Biochemist: How does a small protein grip a surface that mixes exposed backbone, greasy side chains and scattered charges? It has to replace the hydrogen bonds to water that it breaks while covering the nonpolar parts. Our target is a WD40 repeat domain-containing protein from Planotetraspora silvatica, and our binder has 72 residues.

Target: MARATLTGHIDGVAAVVFRPDGTVLATVCRDRTARLWDVRSPYTPRPLGILEGHTDWIRGVAFSPDGIALATTSGDKAVRLWDVRSPNRPQQLAALKGHSAWVWGVAFSPDGTTLATAGGDNIVRLWRAAEGG

Starting binder: MPRPTYKIFERDGVTFVLISYPDGTQELVEFASLSRDEQRRALREERKGRPLTPDERENAEALVEWRDRRRQ

The two are predicted to dock like this:
């Protein structure tokens, strides 16, 4: 038996990722939600916020290097960004559109200014919000 | 050889440039942060472009919000 389990998703969980500081886990699911969990103790994990908005299975998830943003990718062809600075109260940002098929992969650049997304349209897209100063 | 497209817009008193590259890459920058030559290029190329699609407008808003959150 696992020492603790994280319940709440009602379908297959497609991916998990830790926030860079190791205290928050993000999970994404075929139930079209992502969930955040306080995992500071592996014995007593606690649910935090729920991320709703995708209209198809969520396939990919990544934290920004500073841990304040989360990206999710989905069969609804959208890449969504979320402000997760306060993981109890995540805030949905607008979606990034342009892929013409399911979006599978997602990663942030190490400096946090660029997001890469990989789609079933055979395209890797880069989305950059360059540092202005 | 295809060229990047440029769209200039204002939000909350800040003028932004959305640059869309032929490979599908998009970059959002502040107009004021560009060199004078880059500003002139952005203005020139923006005149040649089409209006933003709703998706491109939504993408630009998301990129602005993402940039703003990092500044805190």
């Amino acid at each position: 038996m696992a020492r603790a389990t994280l319940t709440g998703h009602i379908d297959g969980v497609a991916a998990v990722v830790f926030r860079p500081d190791g205290t928050v886990l993000a999970t994404v699911c075929r139930d079209r939600t992502a969930r955040l969990w306080d995992v500071r103790s592996p014995y007593t994990p606690r649910p935090l916020g729920i991320l709703e908005g995708h209209t198809d299975w969520i396939r990919g998830v990544a934290f920004s290097p500073d841990g304040i943003a989360l990206a999710t990718t989905s069969g609804d062809k959208a890449v969504r960004l979320w402000d997760v600075r306060s993981p109890n109260r995540p805030q949905q940002l607008a979606a990034l559109k342009g892929h013409s098929a399911w979006v599978w992969g997602v990663a942030f650049s190490p400096d946090g200014t660029t997001l890469a997304t990989a789609g079933g349209d055979n395209i890797v897209r880069l989305w950059r919000a360059a540092e202005g100063g | 050889m295809p060229r990047p497209t440029y769209k200039i817009f204002e939000r909350d008193g800040v003028t932004f440039v959305l640059i869309s590259y032929p490979d599908g890459t998009q970059e959002l920058v502040e107009f004021a942060s560009l060199s004078r030559d880059e500003q002139r290029r952005a203005l020139r190329e923006e005149r040649k472009g089409r209006p933003l699609t709703p998706d491109e407008r939504e993408n630009a808003e998301a990129l602005v919000e993402w940039r703003d959150r990092r500044r805190q």

Structural biologist: All the structures and binding outcomes here are computed predictions, not measurements. The binder's third strand pairs with the target backbone from L126 to A130. Its second helix lies across the neighboring surface, with binder W66 among target L81, F108 and L115. The starting design is the current lead until a mutant beats it.

Biochemist: What does E58→S/E65→R do in that helix?

Structural biologist: It is predicted to bind more tightly and becomes the current lead. Binder S58 gives up a salt bridge to target K97 and only grazes A95. Where binder E65 simply rested against target L93, R65 hydrogen-bonds to its backbone. That bond may outweigh both the lost bridge and a new like-charge approach between binder R69 and target R85.

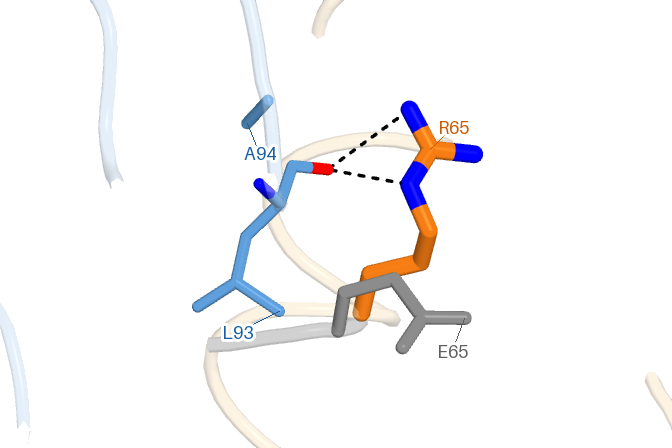
E65→R beside target L93 and A94, with the old side chain gray, the new one orange and target residues blue. These views use one predicted model apiece and draw its polar contacts as dashes; some don't hold up in repeat predictions, and the text doesn't count them.

Biochemist: And E30→N/R70→E?

Structural biologist: That mutant is expected to be a much weaker binder, with no reliable placement on the target. In the lead, binder E30 touches target G132, while R70 hydrogen-bonds to the backbone of target A129 and forms a salt bridge with E131. Reversing that charge could introduce repulsion, though neither change is tested alone.

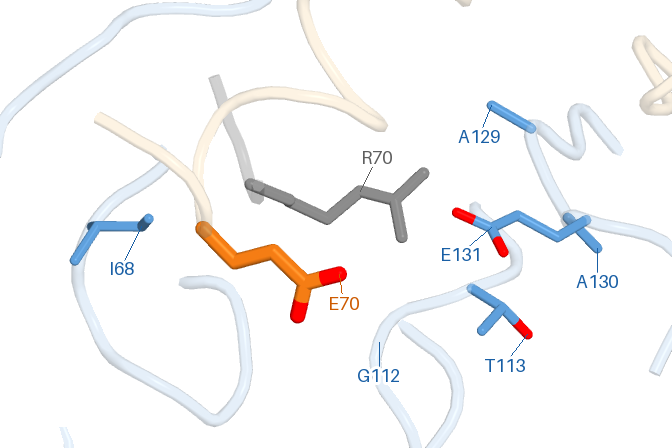
R70→E near target T113, A129 and E131.

Biochemist: What about E27→Y/E30→S, both in the third strand?

Structural biologist: It underperforms in silico. Binder Y27 still lies against target R128 but cannot form the salt bridge that E27 makes, and S30 loses contact with target G132. Either loss could contribute.

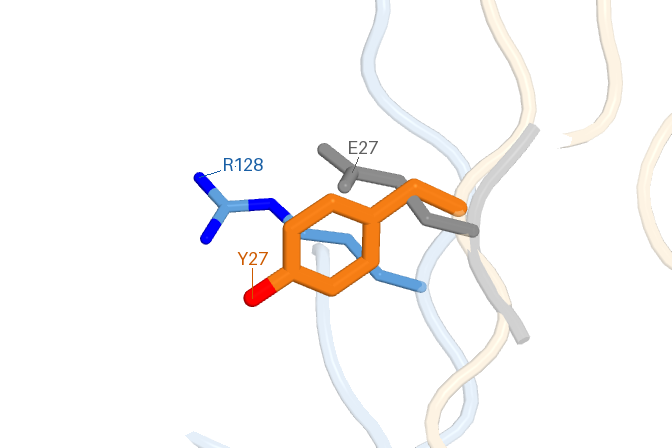
E27→Y beside target R128.

Biochemist: How does L63→F/R70→Q fare?

Structural biologist: Predicted binding is far weaker, and the arrangement of the complex is uncertain. Binder L63 fits against target L96 and A129, where a ring might be too bulky. Glutamine at 70 can donate hydrogen bonds, but lacks arginine's reach and its charge for target E131.

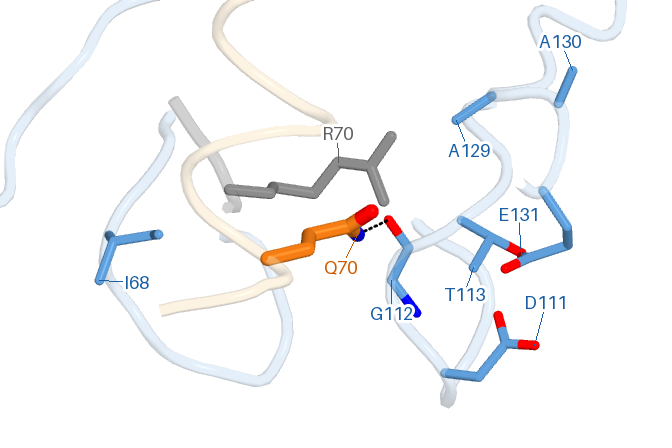
R70→Q near target T113, A129 and E131.

Biochemist: Take T25→E/W66→F/R70→A.

Structural biologist: This one underperforms badly in silico and cannot be placed with confidence. It puts a charge where binder T25 meets target L126, shrinks the ring beside target F108 and removes the polar end of binder R70. The effects cannot be separated here.

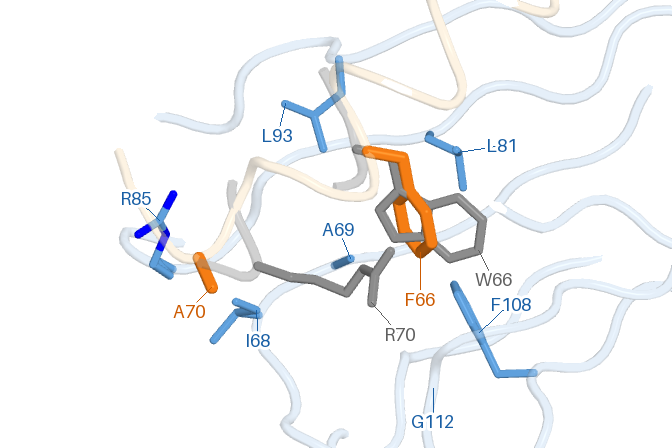
W66→F and R70→A with target I68, L81, F108 and G112.

Biochemist: Then E30→Q/R70→L/Q72→L?

Structural biologist: It is predicted to bind much more weakly, without a trustworthy binding mode. In the lead, binder E30 meets target G132 and Q72 only brushes target R85. A leucine side chain at 70 offers neither hydrogen bonds nor charge. Every mutant replacing R70 so far has done poorly, which casts suspicion on that loss.

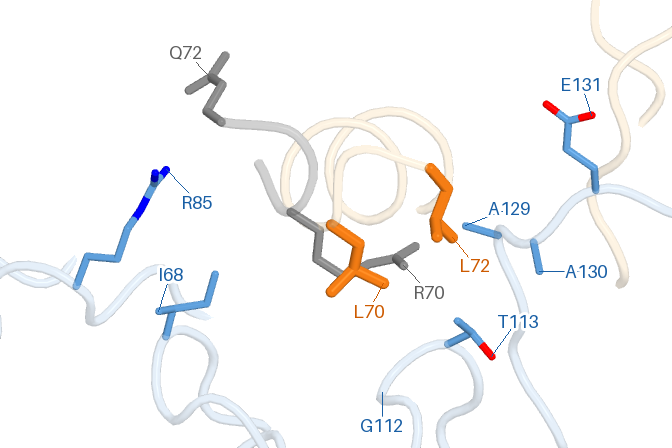
R70→L and Q72→L near target R85, A129 and E131.

Biochemist: What happens with L28→Q/E30→Q/D55→E?

Structural biologist: We expect a far weaker binder, and no dependable complex emerges. Binder L28 pairs with target R128 and A130 through its backbone, which glutamine could also do, so those contacts don't explain the result. Perhaps leucine helps hold the strand in shape, but the changes beside target G132 and K97 may also matter.

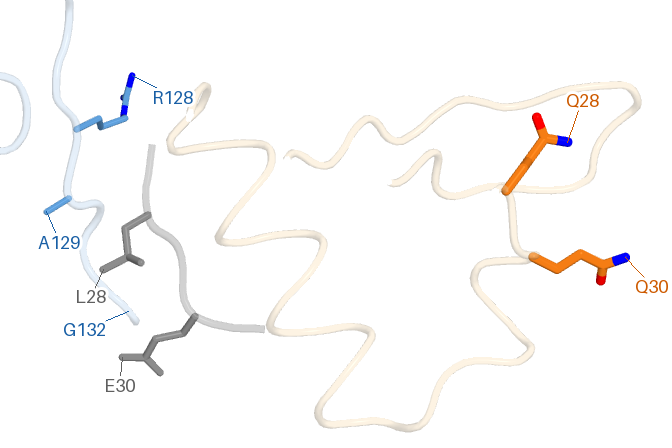
L28→Q and E30→Q near target R128, A129 and G132, with the mutant laid onto the earlier design's pose.

Biochemist: And Q26→T/R69→I?

Structural biologist: It outperforms the current lead in silico by a wide margin and replaces it. Binder T26 keeps the backbone pairing with target L126 and R128, and threonine's branched side chain generally suits a strand. Binder I69 sacrifices a salt bridge to target D83, but nestles against I68, D83, R85 and L93 without putting a positive charge near R85. Along the helix, binder S58 gains a hydrogen bond to the backbone of target A95, N59 reaches target W127 and E61 meets target A94. The two changes together seem to seat the binder better.

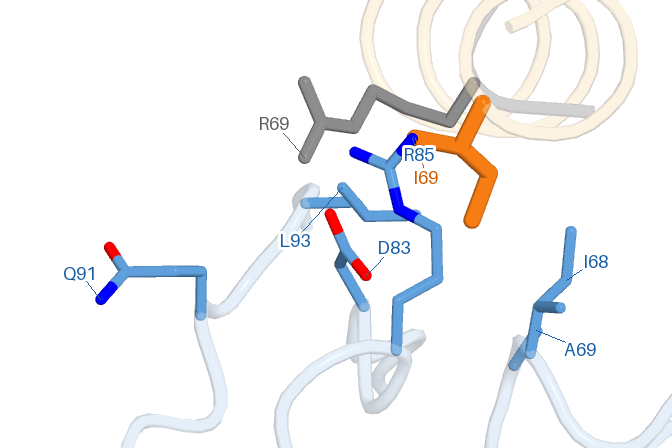
R69→I among target I68, D83, R85 and L93.

Biochemist: What does V29→T/I69→L give?

Structural biologist: Predicted binding is about the same, so the current lead stays. Binder position 29 skims target A130 either way. L69 trades target L93 for A69, and binder R70 loses touch with target I68. Position 69 appears to accept either nonpolar shape.

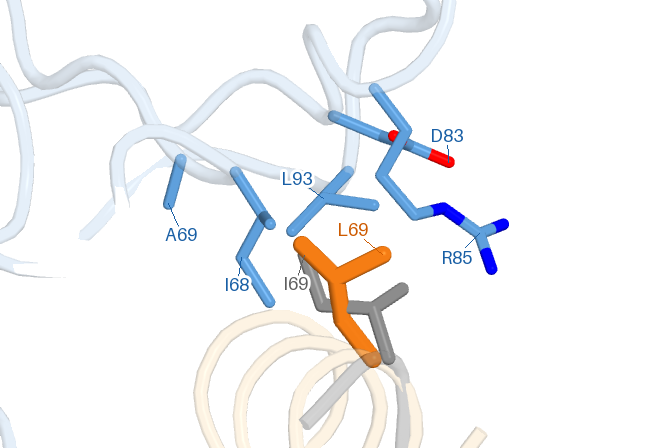
I69→L among target I68, A69, D83, R85 and L93.

Biochemist: How about L28→Y/D55→L?

Structural biologist: It is expected to be a much weaker binder, with its position on the target unresolved. Tyrosine adds bulk to the strand paired with target R128 and A130, while leucine removes a negative charge beside target K97. Either might be responsible.

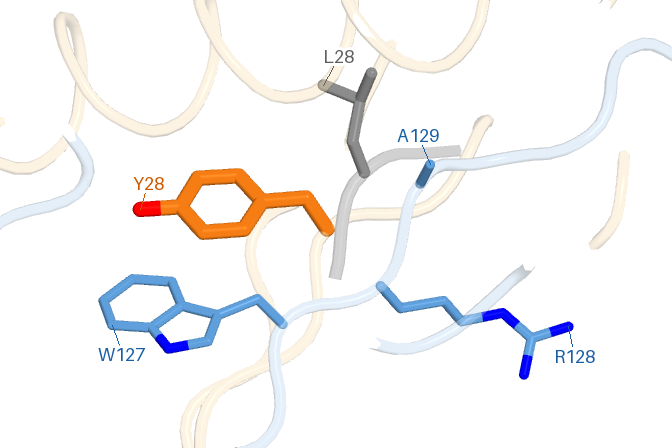
L28→Y near target W127, R128 and A129.

Biochemist: And L28→Q/I69→V?

Structural biologist: This mutant underperforms severely in silico, again without a credible placement. Valine may cover less of the patch around target I68 and L93. Still, each mutant replacing binder L28 has fallen sharply, hinting at a role for that side chain which its backbone bonds don't reveal.

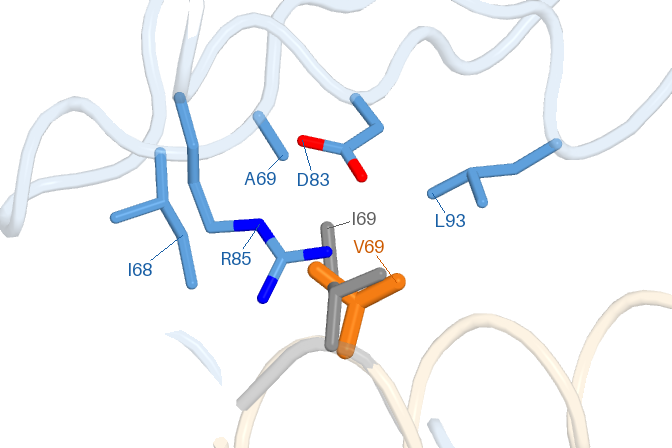
I69→V among target I68, D83, R85 and L93.

Biochemist: What comes of T25→F/A62→L?

Structural biologist: It is predicted to bind more weakly. Both side chains touch more, with binder F25 adding target R128 and L62 adding target L81 and A95. However, binder G24 and S58 lose their hydrogen bonds to target R125 and A95, and binder N59 no longer leans on target K97. The extra bulk may prop the surfaces apart.

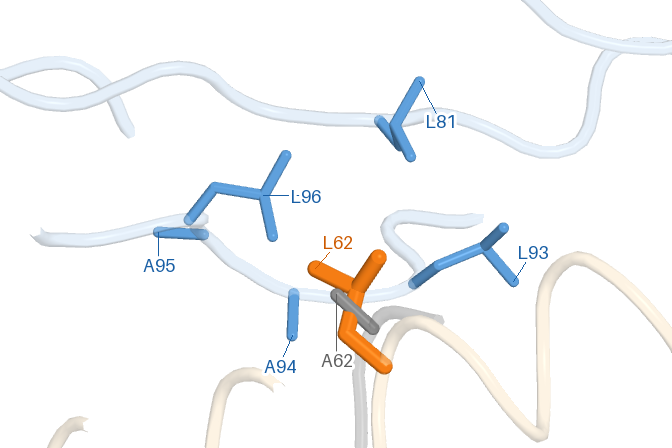
A62→L beside target L81, A94, A95 and L96.

Biochemist: Consider S33→G/W66→F/R70→A.

Structural biologist: It is expected to be a far weaker binder, and it shifts on the target. Binder F66 still reaches the nonpolar cluster around target F108, but A70 loses the hydrogen bonds to target G112 and A129 and the salt bridge to E131. Binder G33 now bonds to target R125 and L126, in place of binder G24 and T26, while binder E30 pairs with target R128. These new contacts apparently cannot make up for the original arrangement.

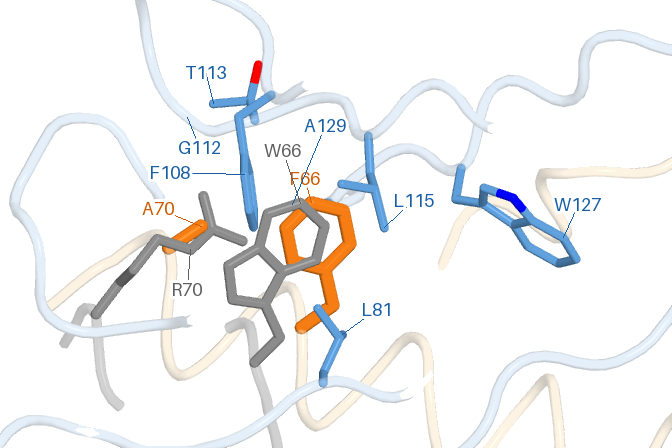
W66→F and R70→A with target L81, F108, G112 and A129.

Biochemist: What about T25→E/W66→F?

Structural biologist: It underperforms in silico. Binder E25 stays against target L126, but G24 loses its bond to target R125. Binder F66 keeps target L81 and F108 and adds A69, while letting go of T113, T114, L115 and A129. Binder R70 also loses its bond to target G112. The decline is milder than when R70→A accompanied these changes, which points again to the arginine, although that was on an earlier lead.

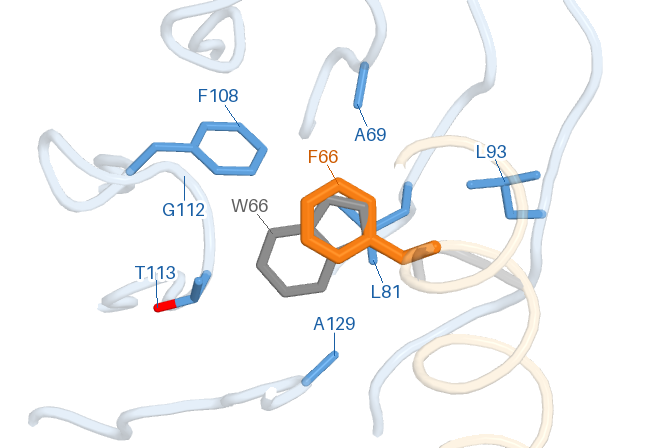
W66→F among target A69, L81, F108, T113 and A129.

Biochemist: And S58→P/E61→R?

Structural biologist: Predicted binding is much weaker, and the binder's placement is doubtful. Proline lacks serine's hydroxyl and a backbone NH, so it could both forfeit the bond to target A95 and distort the helix. The charge reversal beside target A94 may contribute too.

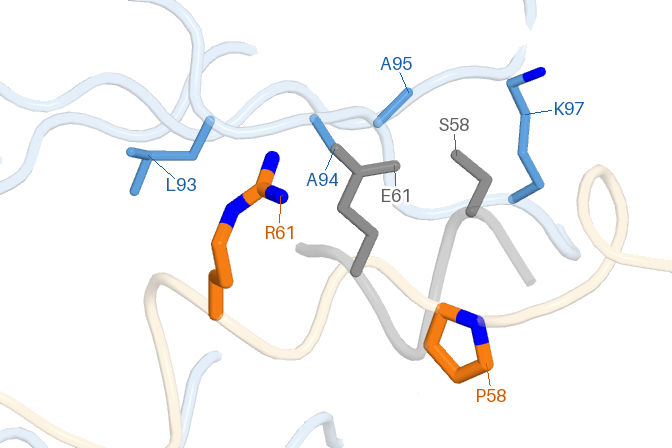
S58→P and E61→R near target A94, A95 and K97, with the mutant laid onto the earlier design's pose.

Biochemist: How does E61→K/W66→Y compare?

Structural biologist: It performs about equally in silico and is not carried forward. Binder K61 still meets target A94, so a positive charge can be accommodated there. Binder Y66 touches target A69 and F108, giving up much of tryptophan's contact, but hydrogen-bonds to the backbone of target G112. That bond may offset the smaller ring in a way phenylalanine cannot.

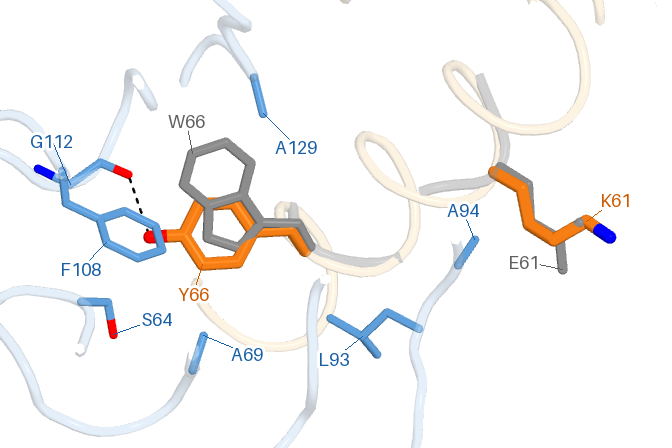
W66→Y and E61→K with target A69, A94, F108 and G112.

Biochemist: What does S33→N/E38→Q/E61→D do?

Structural biologist: It is predicted to bind more tightly and takes over as the current lead. Binder N33 lightly brushes target E131 through G133, Q38 in the first helix has no lasting target contact, and D61 still meets target A94. Binder E30 and R65 even lose contacts with target G132 and Q92, respectively. The contacts don't explain this gain.

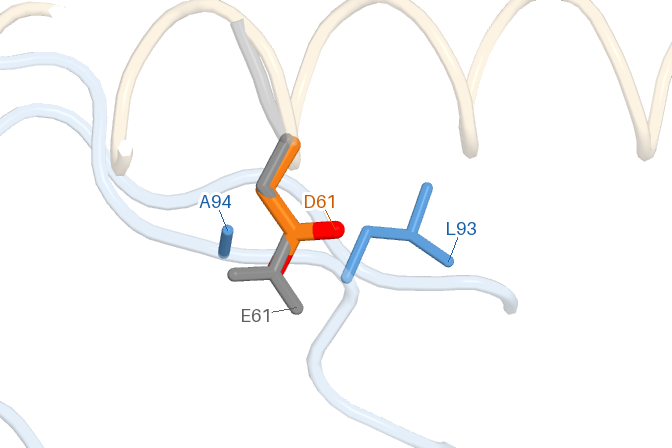
E61→D beside target L93 and A94.

Biochemist: Then S58→E/R65→A/I69→R?

Structural biologist: It underperforms heavily in silico. Binder E58 and R69 recover their original salt bridges to target K97 and D83. Meanwhile, the hydrogen bonds from binder 58 and 65 to the backbone of target A95 and L93 disappear, along with the contact between binder 69 and target I68. The restored charge pairs seem a poor exchange.

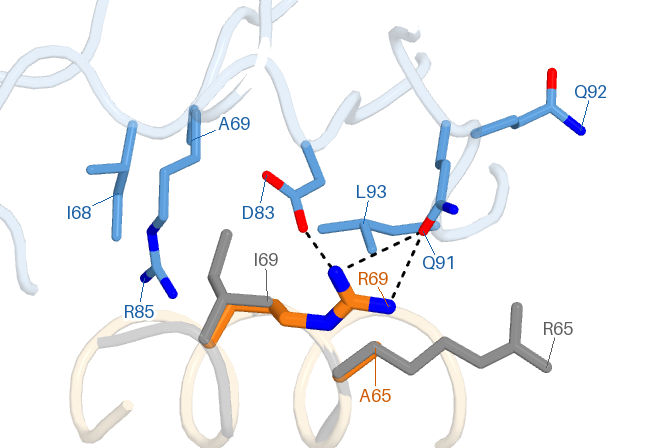
I69→R and R65→A with target I68, D83, R85 and L93.

Biochemist: And D61→E/R65→D/R67→K?

Structural biologist: It is expected to be a weaker binder. Binder D65 bonds to the backbone of target A94 instead of L93, E61 scarcely reaches target A94, and K67, like the arginine before it, only grazes the target near A129. Losing arginine's bond to target L93 is a plausible cause, though it isn't isolated.

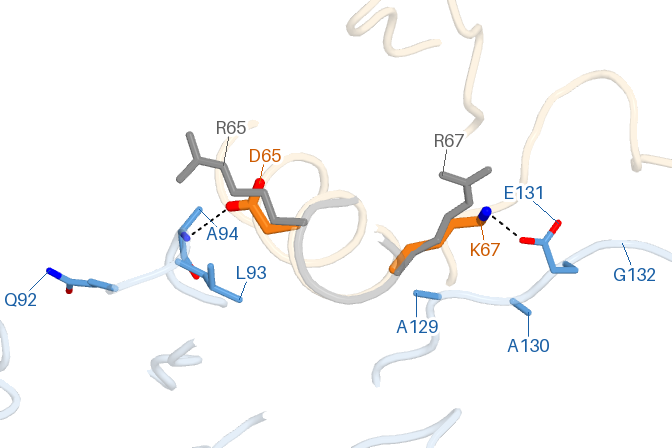
R65→D and R67→K near target L93, A94, A129 and E131.

Biochemist: Which design comes out best overall?

Structural biologist: The one carrying Q26→T/S33→N/E38→Q/E58→S/E61→D/E65→R/R69→I. It is predicted to bind much more tightly than the start, and its interface is modelled with confidence.

Final binder: MPRPTYKIFERDGVTFVLISYPDGTTELVEFANLSRDQQRRALREERKGRPLTPDERSNADALVRWRDIRRQ

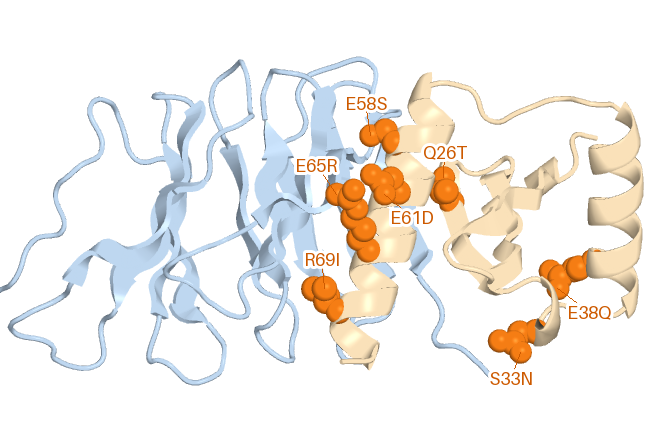
The final complex, with the target pale blue, the binder pale orange and side chains that differ from the start as orange spheres.

Biochemist: So what does this target want from a binder?

Structural biologist: The predictions favor a strand at binder positions 24 to 28 that pairs with the target backbone, with threonines at 25 and 26, an acid at 27 for target R128, and leucine at 28. On the helix, they favor serine at 58 and arginine at 65 to bond with the backbone of target A95 and L93, and a small residue at 62. Position 66 wants tryptophan, or possibly tyrosine, against target F108. Position 69 wants isoleucine or leucine beside target I68, and 70 wants arginine for target G112, A129 and E131.

They argue against replacing binder L28 or R70, adding bulk at 25 and 62, putting proline at 58 or phenylalanine at 66, and trading backbone bonds and nonpolar contact for salt bridges at 58 and 69. Since every mutant combines changes, these preferences for individual positions remain inferences.